User: A phenylalanine on a helix of my target, the DUF7793 domain-containing protein from Catalimonadaceae, lies against the CDR2 loop of a designed nanobody.

Target: MNDLRLENDTVAFELKDGILYGRYKVEEVSLEIAKTATAFRHQLTGGQPTPAIADISAVKKIPKEAREFFSSGQAGEDLTALAVVISNPVTRTIGNFFLKFHAPKYPFQLFGNVQDATNWIKKIS

Starting nanobody: QLQLVESGGGLVQAGGSMRLSCAASRNIDLYTVGWHRQAPGKQRELVAKILAGLIDYADSVKGRFTISRDNTKNTVYLQMNSLKVEDTAVYYCAATYGPRKPDYWGQGTQVTVSS

Predicted complex (target, then binder):
């Protein structure tokens, strides 16, 4: 396993310059995929407080059990900020999920591209 | 507390096969789980590890050993084929949540490969 990058068929994660970059490669984020993404994040960050960028542009559906997992303390452990990238038009379902996402102990914002998300992370650091 | 219990060790002839099991006392979906071994007079070494389907093997066991995970049973397996006398060791299961978190270790199970 690489200390800076983890990737399987469903998600790709990279730690670069103190920022965790993640991309979901699937249209549906099942509970299993949500847990995989969280496990990859914990392994790469080593439990250090770290900001993250999650590109969900391919995602069309996040089932209830996965949404509940993402709202759990386990899924948000050691996150200092979360930028979510949706480069395609936001669907009502995905947008509603993010509007209902718990206000965690960290800043949370939506962006249309990775560059803007990265700039925001650097500004609030 | 996470507890890990190894089983499946014993005596086997060179060229034979053996399967080790590591049963966890609670859910291990988010953990990296690995098999380590320590031969007499040697340092403990990583044999194989698995994280959400990503698998690493030590060069000495590639093609002969297979690690797998059954999350519904909170259990990780090590299938050992084409065993050699040099595979003789105590095999330990270990689980890590991250490099800065405590590791959890099993008690070990002896594997002895006779010529």
């Amino acid at each position: 396993m690489n200390d800076l990058r983890l990737e399987n068929d469903t998600v790709a994660f990279e730690l670069k310059d103190g920022i965790l970059y993640g991309r979901y490669k699937v249209e549906e984020v099942s509970l299993e995929i949500a847990k995989t993404a969280t496990a990859f994040r914990h392994q790469l960050t080593g439990g250090q407080p770290t900001p993250a960028i999650a590109d969900i542009s391919a995602v069309k559906k996040i089932p209830k059990e996965a949404r509940e997992f993402f709202s759990s303390g386990q899924a948000g452990e050691d996150l200092t900020a979360l930028a979510v990238v949706i480069s395609n038009p936001v669907t009502r379902t995905i947008g509603n999920f993010f509007l209902k996402f718990h206000a965690p102990k960290y800043p949370f914002q939506l962006f249309g591209n990775v560059q803007d998300a990265t700039n925001w992370i650097k500004k609030i650091s | 507390q996470l507890q890990l219990v190894e089983s499946g060790g014993g005596l086997v002839q060179a060229g034979g096969s053996m399967r080790l099991s590591c049963a966890a006392s609670r859910n291990i979906d988010l953990y990296t789980v690995g098999w380590h071994r320590q031969a007499p007079g040697k340092q403990r070494e990583l044999v194989a590890k698995i994280l959400a389907g990503l698998i690493d093997y030590a060069d000495s066991v590639k093609g002969r050993f297979t690690i797998s995970r059954d999350n519904t049973k909170n259990t990780v397996y090590l299938q050992m084929n084409s065993l050699k006398v040099e595979d003789t060791a105590v095999y330990y299961c270990a689980a890590t949540y991250g490099p800065r978190k405590p590791d959890y270790w099993g008690q070990g199970t002896q594997v002895t490969v006779s010529s």

How do the two fit together?

Model: Every structure and binding outcome here is computed from models of the complex, and none is measured. Numbering is sequential along each chain, with no antibody scheme. That phenylalanine is the target's Phe40, covered by the binder's Leu51 and Leu54. CDR1 lies along the same helix near target Lys35, while CDR3 reaches the loop after it and the target's acidic pair, Glu77 and Asp78.

User: Call the best design so far the parent. Its Ile50 in CDR2 grazes target Met1, and its Pro99 in CDR3 rests on target Gly46. Should I worry that I50L+P99G might wreck binding?

Model: No, predicted binding is about the same, and the parent stays. Leu50 still only brushes Met1. The Gly99 backbone hydrogen-bonds to target Gln43, and binder Arg100 gains a salt bridge to target Asp3. Glycine's flexibility may offset those gains.

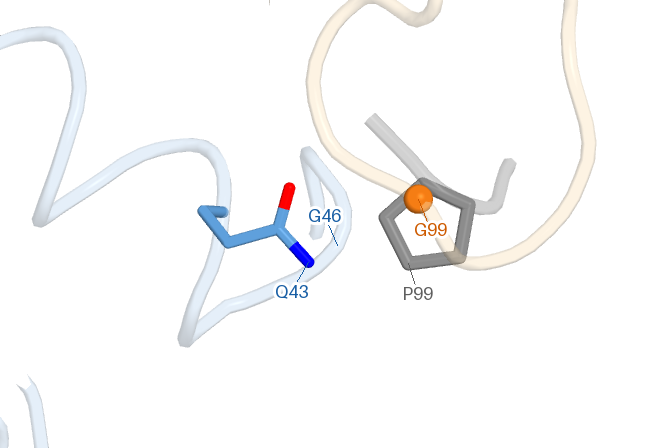
P99G beside target Gln43 and Gly46, with the old side chain gray, the new one orange and target residues blue. These views use one predicted model apiece and draw its polar contacts as dashes; the text counts only contacts that most of the models share.

User: Leu51 in CDR2 sits against target Met1, Phe40 and Gln43. Is the L51M variant a stronger binder?

Model: No, it is predicted to be weaker. It has no reliable pose from which to read contacts, but flexible methionine may fill this spot less snugly than branched leucine.

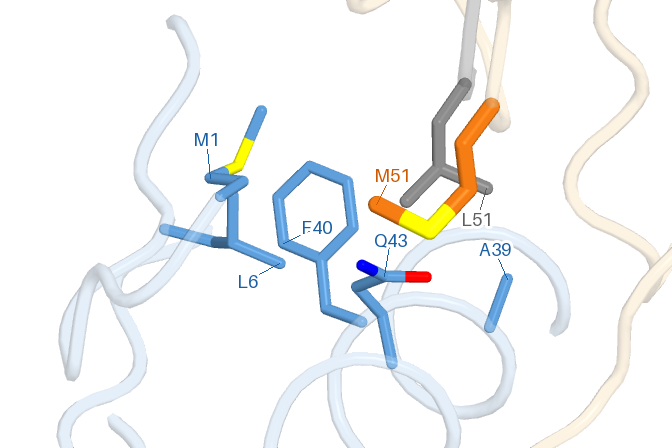
L51M among target Met1, Leu6, Ala39, Phe40 and Gln43.

User: Leu30 in CDR1 nestles among target Lys35, Thr38, Ala39, Phe69 and Gln74. How should L30I rank against the parent?

Model: Far below it in predicted binding, with no trustworthy placement on the target. Isoleucine matches leucine in size but branches closer to the backbone, which suggests that shape matters here.

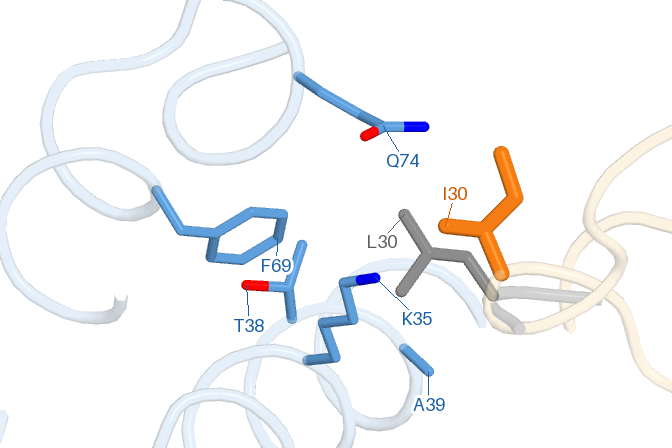
L30I laid onto the parent's pose, with target Lys35, Thr38, Ala39, Phe69 and Gln74.

User: Lys49 in CDR2 only skims target Met1. Would swapping the parent for K49S improve our hit?

Model: No, it is a lateral change in the predictions, so Lys49 stays. Serine makes no lasting contact, and binder Asp56 loses its hydrogen bond to the Met1 backbone, apparently at little net cost.

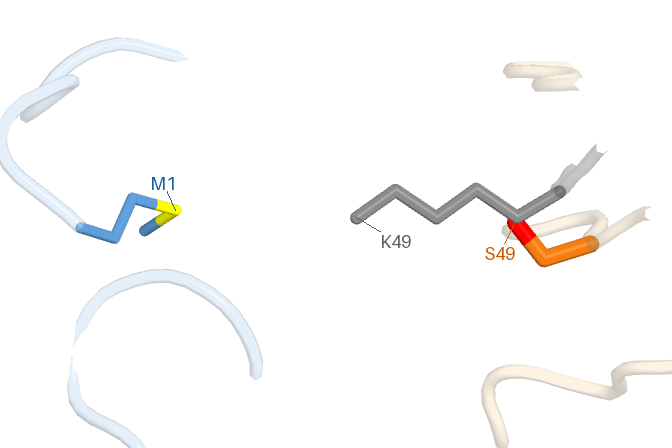
K49S near target Met1.

User: I50M+L51Y replaces both the isoleucine grazing target Met1 and the leucine against Met1, Phe40 and Gln43. Should I fear for binding?

Model: Yes, it is predicted to worsen greatly, and no dependable pose emerges. Tyrosine may be too bulky for the leucine's place, though its effect cannot be separated from that of I50M.

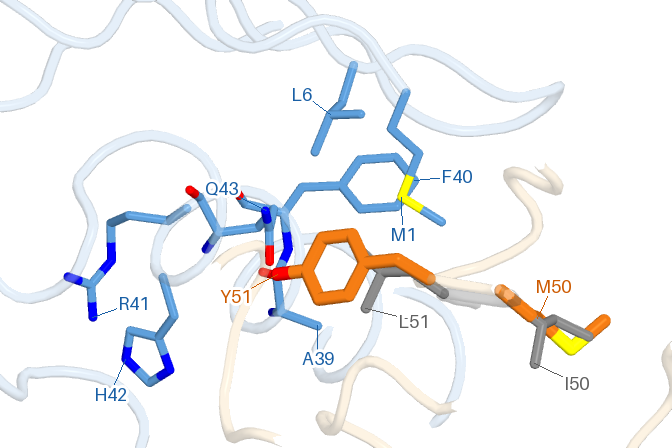
I50M+L51Y laid onto the parent's pose, with target residues including Met1, Phe40 and Gln43.

User: Gly53 in CDR2 has no consistent contact with the target. Does G53D bind more strongly?

Model: Yes, it is predicted to be stronger, and it becomes the parent. Asp53 lies against target Asn8 and hydrogen-bonds to it. A carboxylate is a good acceptor for asparagine's amide, so the gain plausibly comes from reaching a partner that glycine cannot.

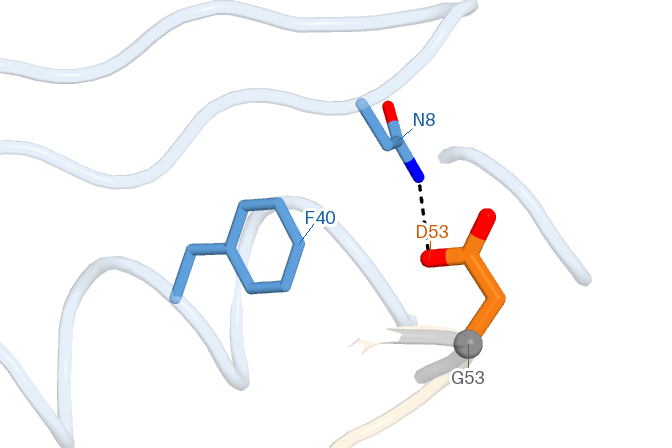
G53D with target Asn8 and Phe40.

User: Asp29 in CDR1 leans on target Lys35 and forms a salt bridge with it, while Ile55 in CDR2 has no steady contact. Where does D29S+I55L rank?

Model: Below the parent in predicted binding. Ser29 merely brushes target Lys35 and Ala39, and Leu55 still has no partner, although binder Arg100 now meets target Gly47. The lost salt bridge is a likely cost, but neither mutation is tested alone.

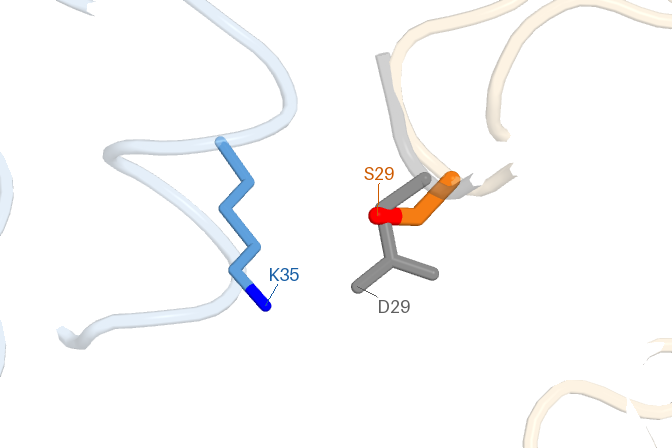
D29S beside target Lys35.

User: In CDR3, Arg100 touches and hydrogen-bonds to target Gln48, and Lys101 forms salt bridges with target Glu77 and Asp78. Would moving to R100Q+K101R improve our hit?

Model: Yes, it is a large predicted improvement, and both mutations join G53D in the parent. Gln100 lies against target Gly47 and Gln48 and makes a backbone-to-backbone hydrogen bond with Gly46. Arg101 keeps both salt bridges and also touches Gly47, while binder Pro99 gains target Leu44 and Thr45. CDR3 seems to seat more closely, perhaps helped by arginine's broad charged group, but the credit belongs to the pair.

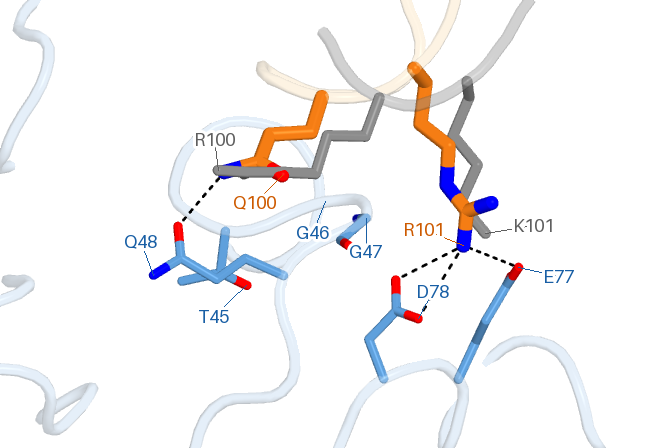
R100Q+K101R with target Thr45 through Gln48, Glu77 and Asp78.

User: L30Y puts tyrosine in place of the leucine between the target's Lys35 helix, Phe69 and Gln74. Is there reason to worry?

Model: Yes, binding is expected to fall sharply. The pose is uncertain, so I can only infer that a large, polar-tipped ring fits this space poorly.

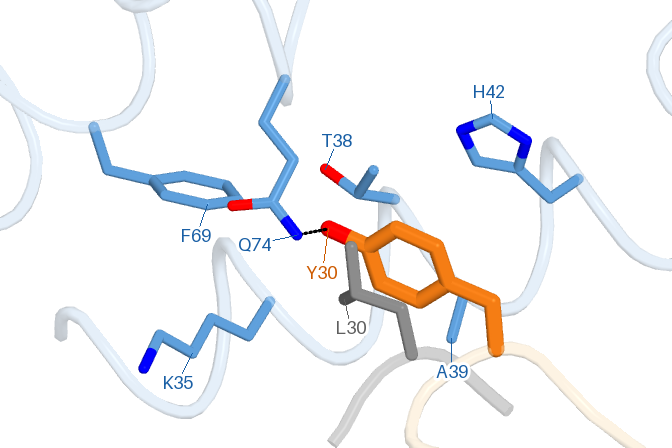
L30Y among target Lys35, Thr38, Ala39, His42, Phe69 and Gln74.

User: Thr96 in CDR3 makes only glancing contact with target Gln43. Is T96Q a stronger binder?

Model: No, it is modelled as much weaker. Gln96 finds no steady partner, binder Leu30 loses target Phe69, and binder Pro99 loses target Leu44 and Thr45. These changes elsewhere suggest that the compact threonine helps position the binding loops.

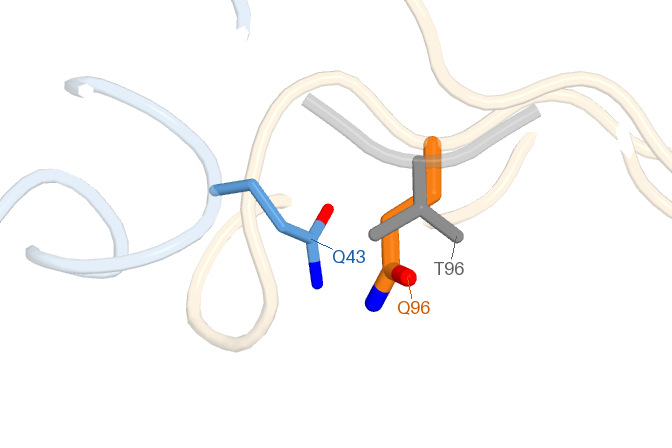
T96Q near target Gln43.

User: How does L30F compare with the parent, whose leucine touches target Lys35, Thr38, Ala39, Phe69 and Gln74?

Model: It ranks far below in predicted binding. Phe30 keeps those neighbors and adds target His42, but binder Tyr97 loses its hydrogen bond to target Glu77, and Pro99 comes off target Leu44 and Thr45. The ring may make room for itself at CDR3's expense.

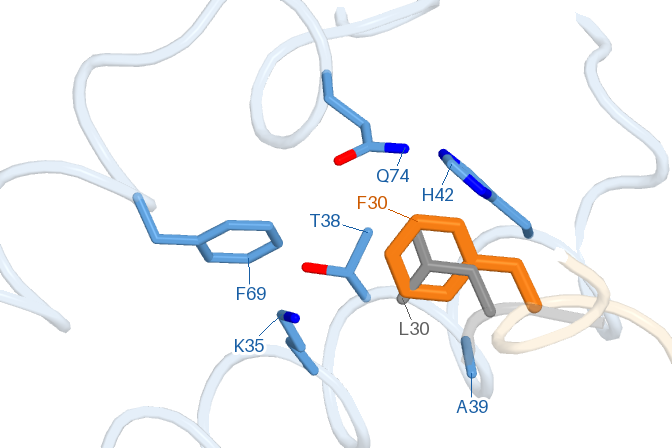
L30F with target Lys35, Thr38, Ala39, His42, Phe69 and Gln74.

User: Would L30K, replacing that leucine amid the same target neighbors, give us a better hit?

Model: No, it is a major predicted setback. Lys30 trades the leucine's contacts for target His42, and CDR3 suffers the same losses as with L30F. Binder Leu54 gains target Met1, and the binder's Gly98 backbone bonds to target Gln43, without making up the difference. A charged tip probably suits this largely nonpolar niche poorly.

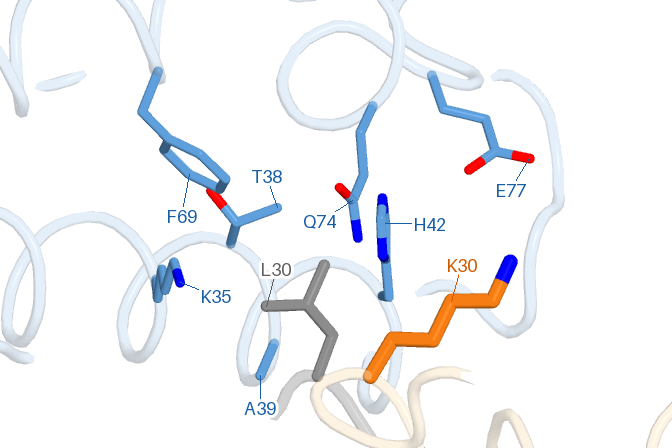
L30K with target residues including Lys35, His42, Phe69 and Glu77.

User: In CDR3, Gly98 lightly touches target His42, Gln43 and Gly46, and Pro99 rests on Leu44, Thr45 and Gly46. Could G98L+P99V wreck binding?

Model: Yes, a steep loss is predicted, with no convincing pose. Glycine and proline both favor tight turns, so replacing them may distort the loop, or leucine may crowd the helix. Either mutation could be responsible.

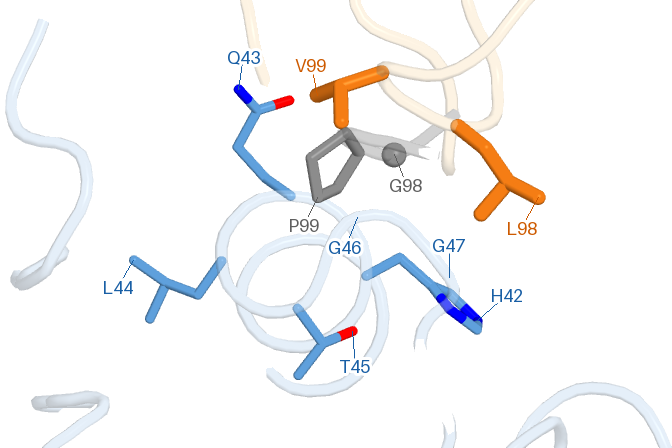
G98L+P99V along target His42 through Gly47.

User: Leu54 in CDR2 covers target Phe40, and Pro99 lies on target Leu44 through Gly46. Is L54D+P99L stronger?

Model: No, it is predicted to be far weaker, and its placement is unresolved. A charge against an aromatic face could hurt, as could losing proline's rigidity, and this variant cannot distinguish the two.

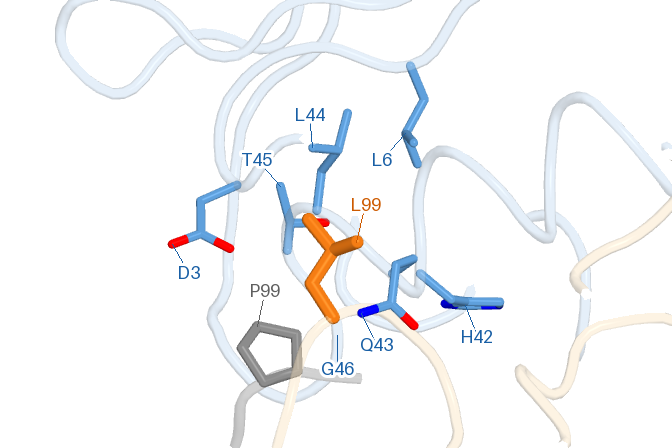
P99L laid onto the parent's pose, with target Asp3, Leu6 and His42 through Gly46.

User: Binder Asp53 touches and hydrogen-bonds to target Asn8. Where should D53L stand relative to the parent?

Model: Far below it, by prediction, and without a reliable pose. Leucine's side chain cannot form that hydrogen bond. Since aspartate also outranks glycine, the position seems to reward a polar partner for Asn8.

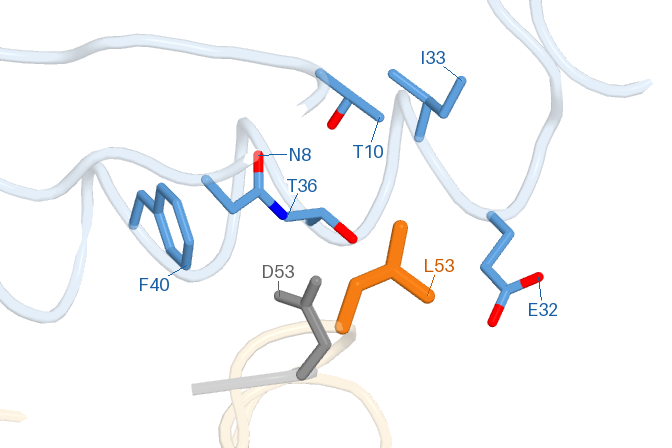
D53L with target residues including Asn8, Thr36 and Phe40.

User: Binder Arg101 rests on target Gly47 and pairs with the charges of Glu77 and Asp78. Would switching to R101Y be an improvement?

Model: No, the computed setback is large. Tyr101 still touches Gly47 and hydrogen-bonds to both acids, but the salt bridges are gone, and binder Pro99 loses target Leu44 and Thr45. Neutral hydrogen bonds appear to be a poor substitute for positive charge here.

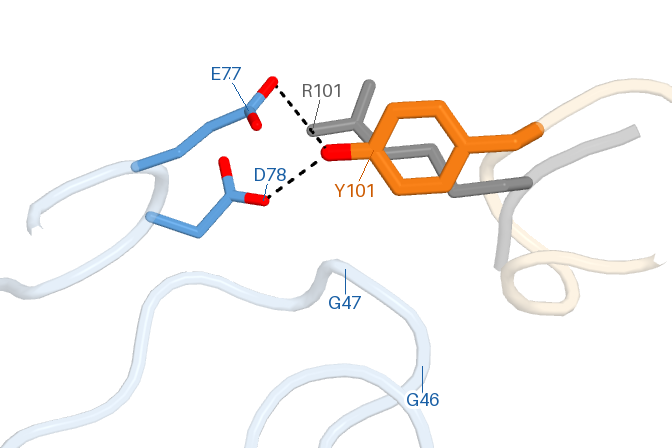
R101Y with target Gly46, Gly47, Glu77 and Asp78.

User: Asp56 in CDR2 hydrogen-bonds to the backbone of target Met1. Should I worry that D56E might spoil binding?

Model: No, it is predicted to enhance binding, and it becomes the parent. Glu56 keeps that bond, and binder Arg101 gains contact with target Gly46. The longer side chain may reach the target's amino terminus more comfortably, though the contacts do not clearly explain the gain.

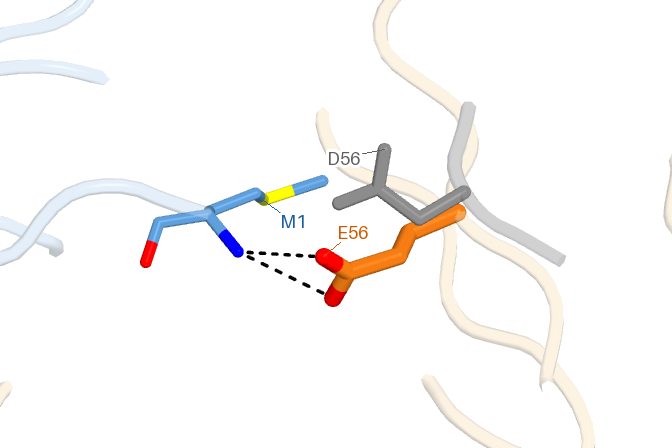
D56E beside target Met1.

User: Which design comes out best overall?

Model: The one carrying G53D+D56E+R100Q+K101R. Its predicted binding is far better than the starting design's, and its interface is modelled with confidence.

Final nanobody: QLQLVESGGGLVQAGGSMRLSCAASRNIDLYTVGWHRQAPGKQRELVAKILADLIEYADSVKGRFTISRDNTKNTVYLQMNSLKVEDTAVYYCAATYGPQRPDYWGQGTQVTVSS

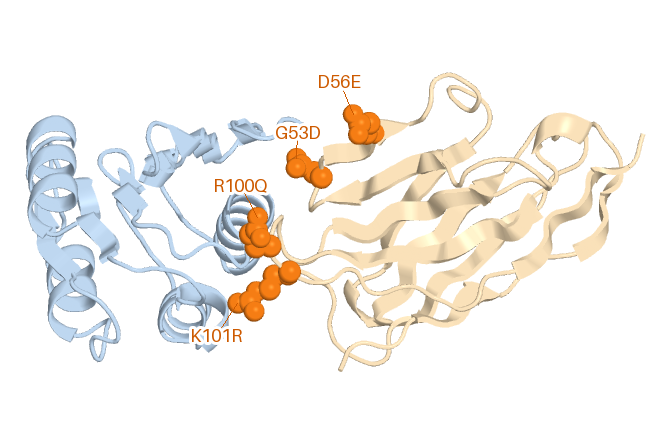
The whole final complex, with the target pale blue, the binder pale orange and the side chains changed from the start as orange spheres.

User: So what does this target want from a binder?

Model: In CDR1, the predictions favor leucine at position 30, fitted against the target's helix and Phe69. Isoleucine, aromatic rings and lysine all fare much worse. An acid at 29, facing target Lys35, also looks worth keeping, on the evidence of a paired mutation.

In CDR2, they favor leucine at 51 against target Phe40, and probably at 54 too. Around that nonpolar patch they prefer aspartate at 53 for target Asn8 and glutamate at 56 for the Met1 backbone. Position 49 tolerates serine.

In CDR3, they favor Gln100 together with Arg101, which follow the target's Gly46 to Gln48 loop and present a positive charge to Glu77 and Asp78. The binder's compact Thr96 and its Gly98 and Pro99 pair appear to support that fit, although glycine at 99 is tolerated alongside I50L in the starting design. Binder Tyr97 bonds to target His42 and Glu77, but no variant tests it.

The predictions argue against reshaping the fitted leucines, removing the charged and polar partners, or putting bulkier residues at 96, 98 and 99, even where the existing residue hardly touches the target.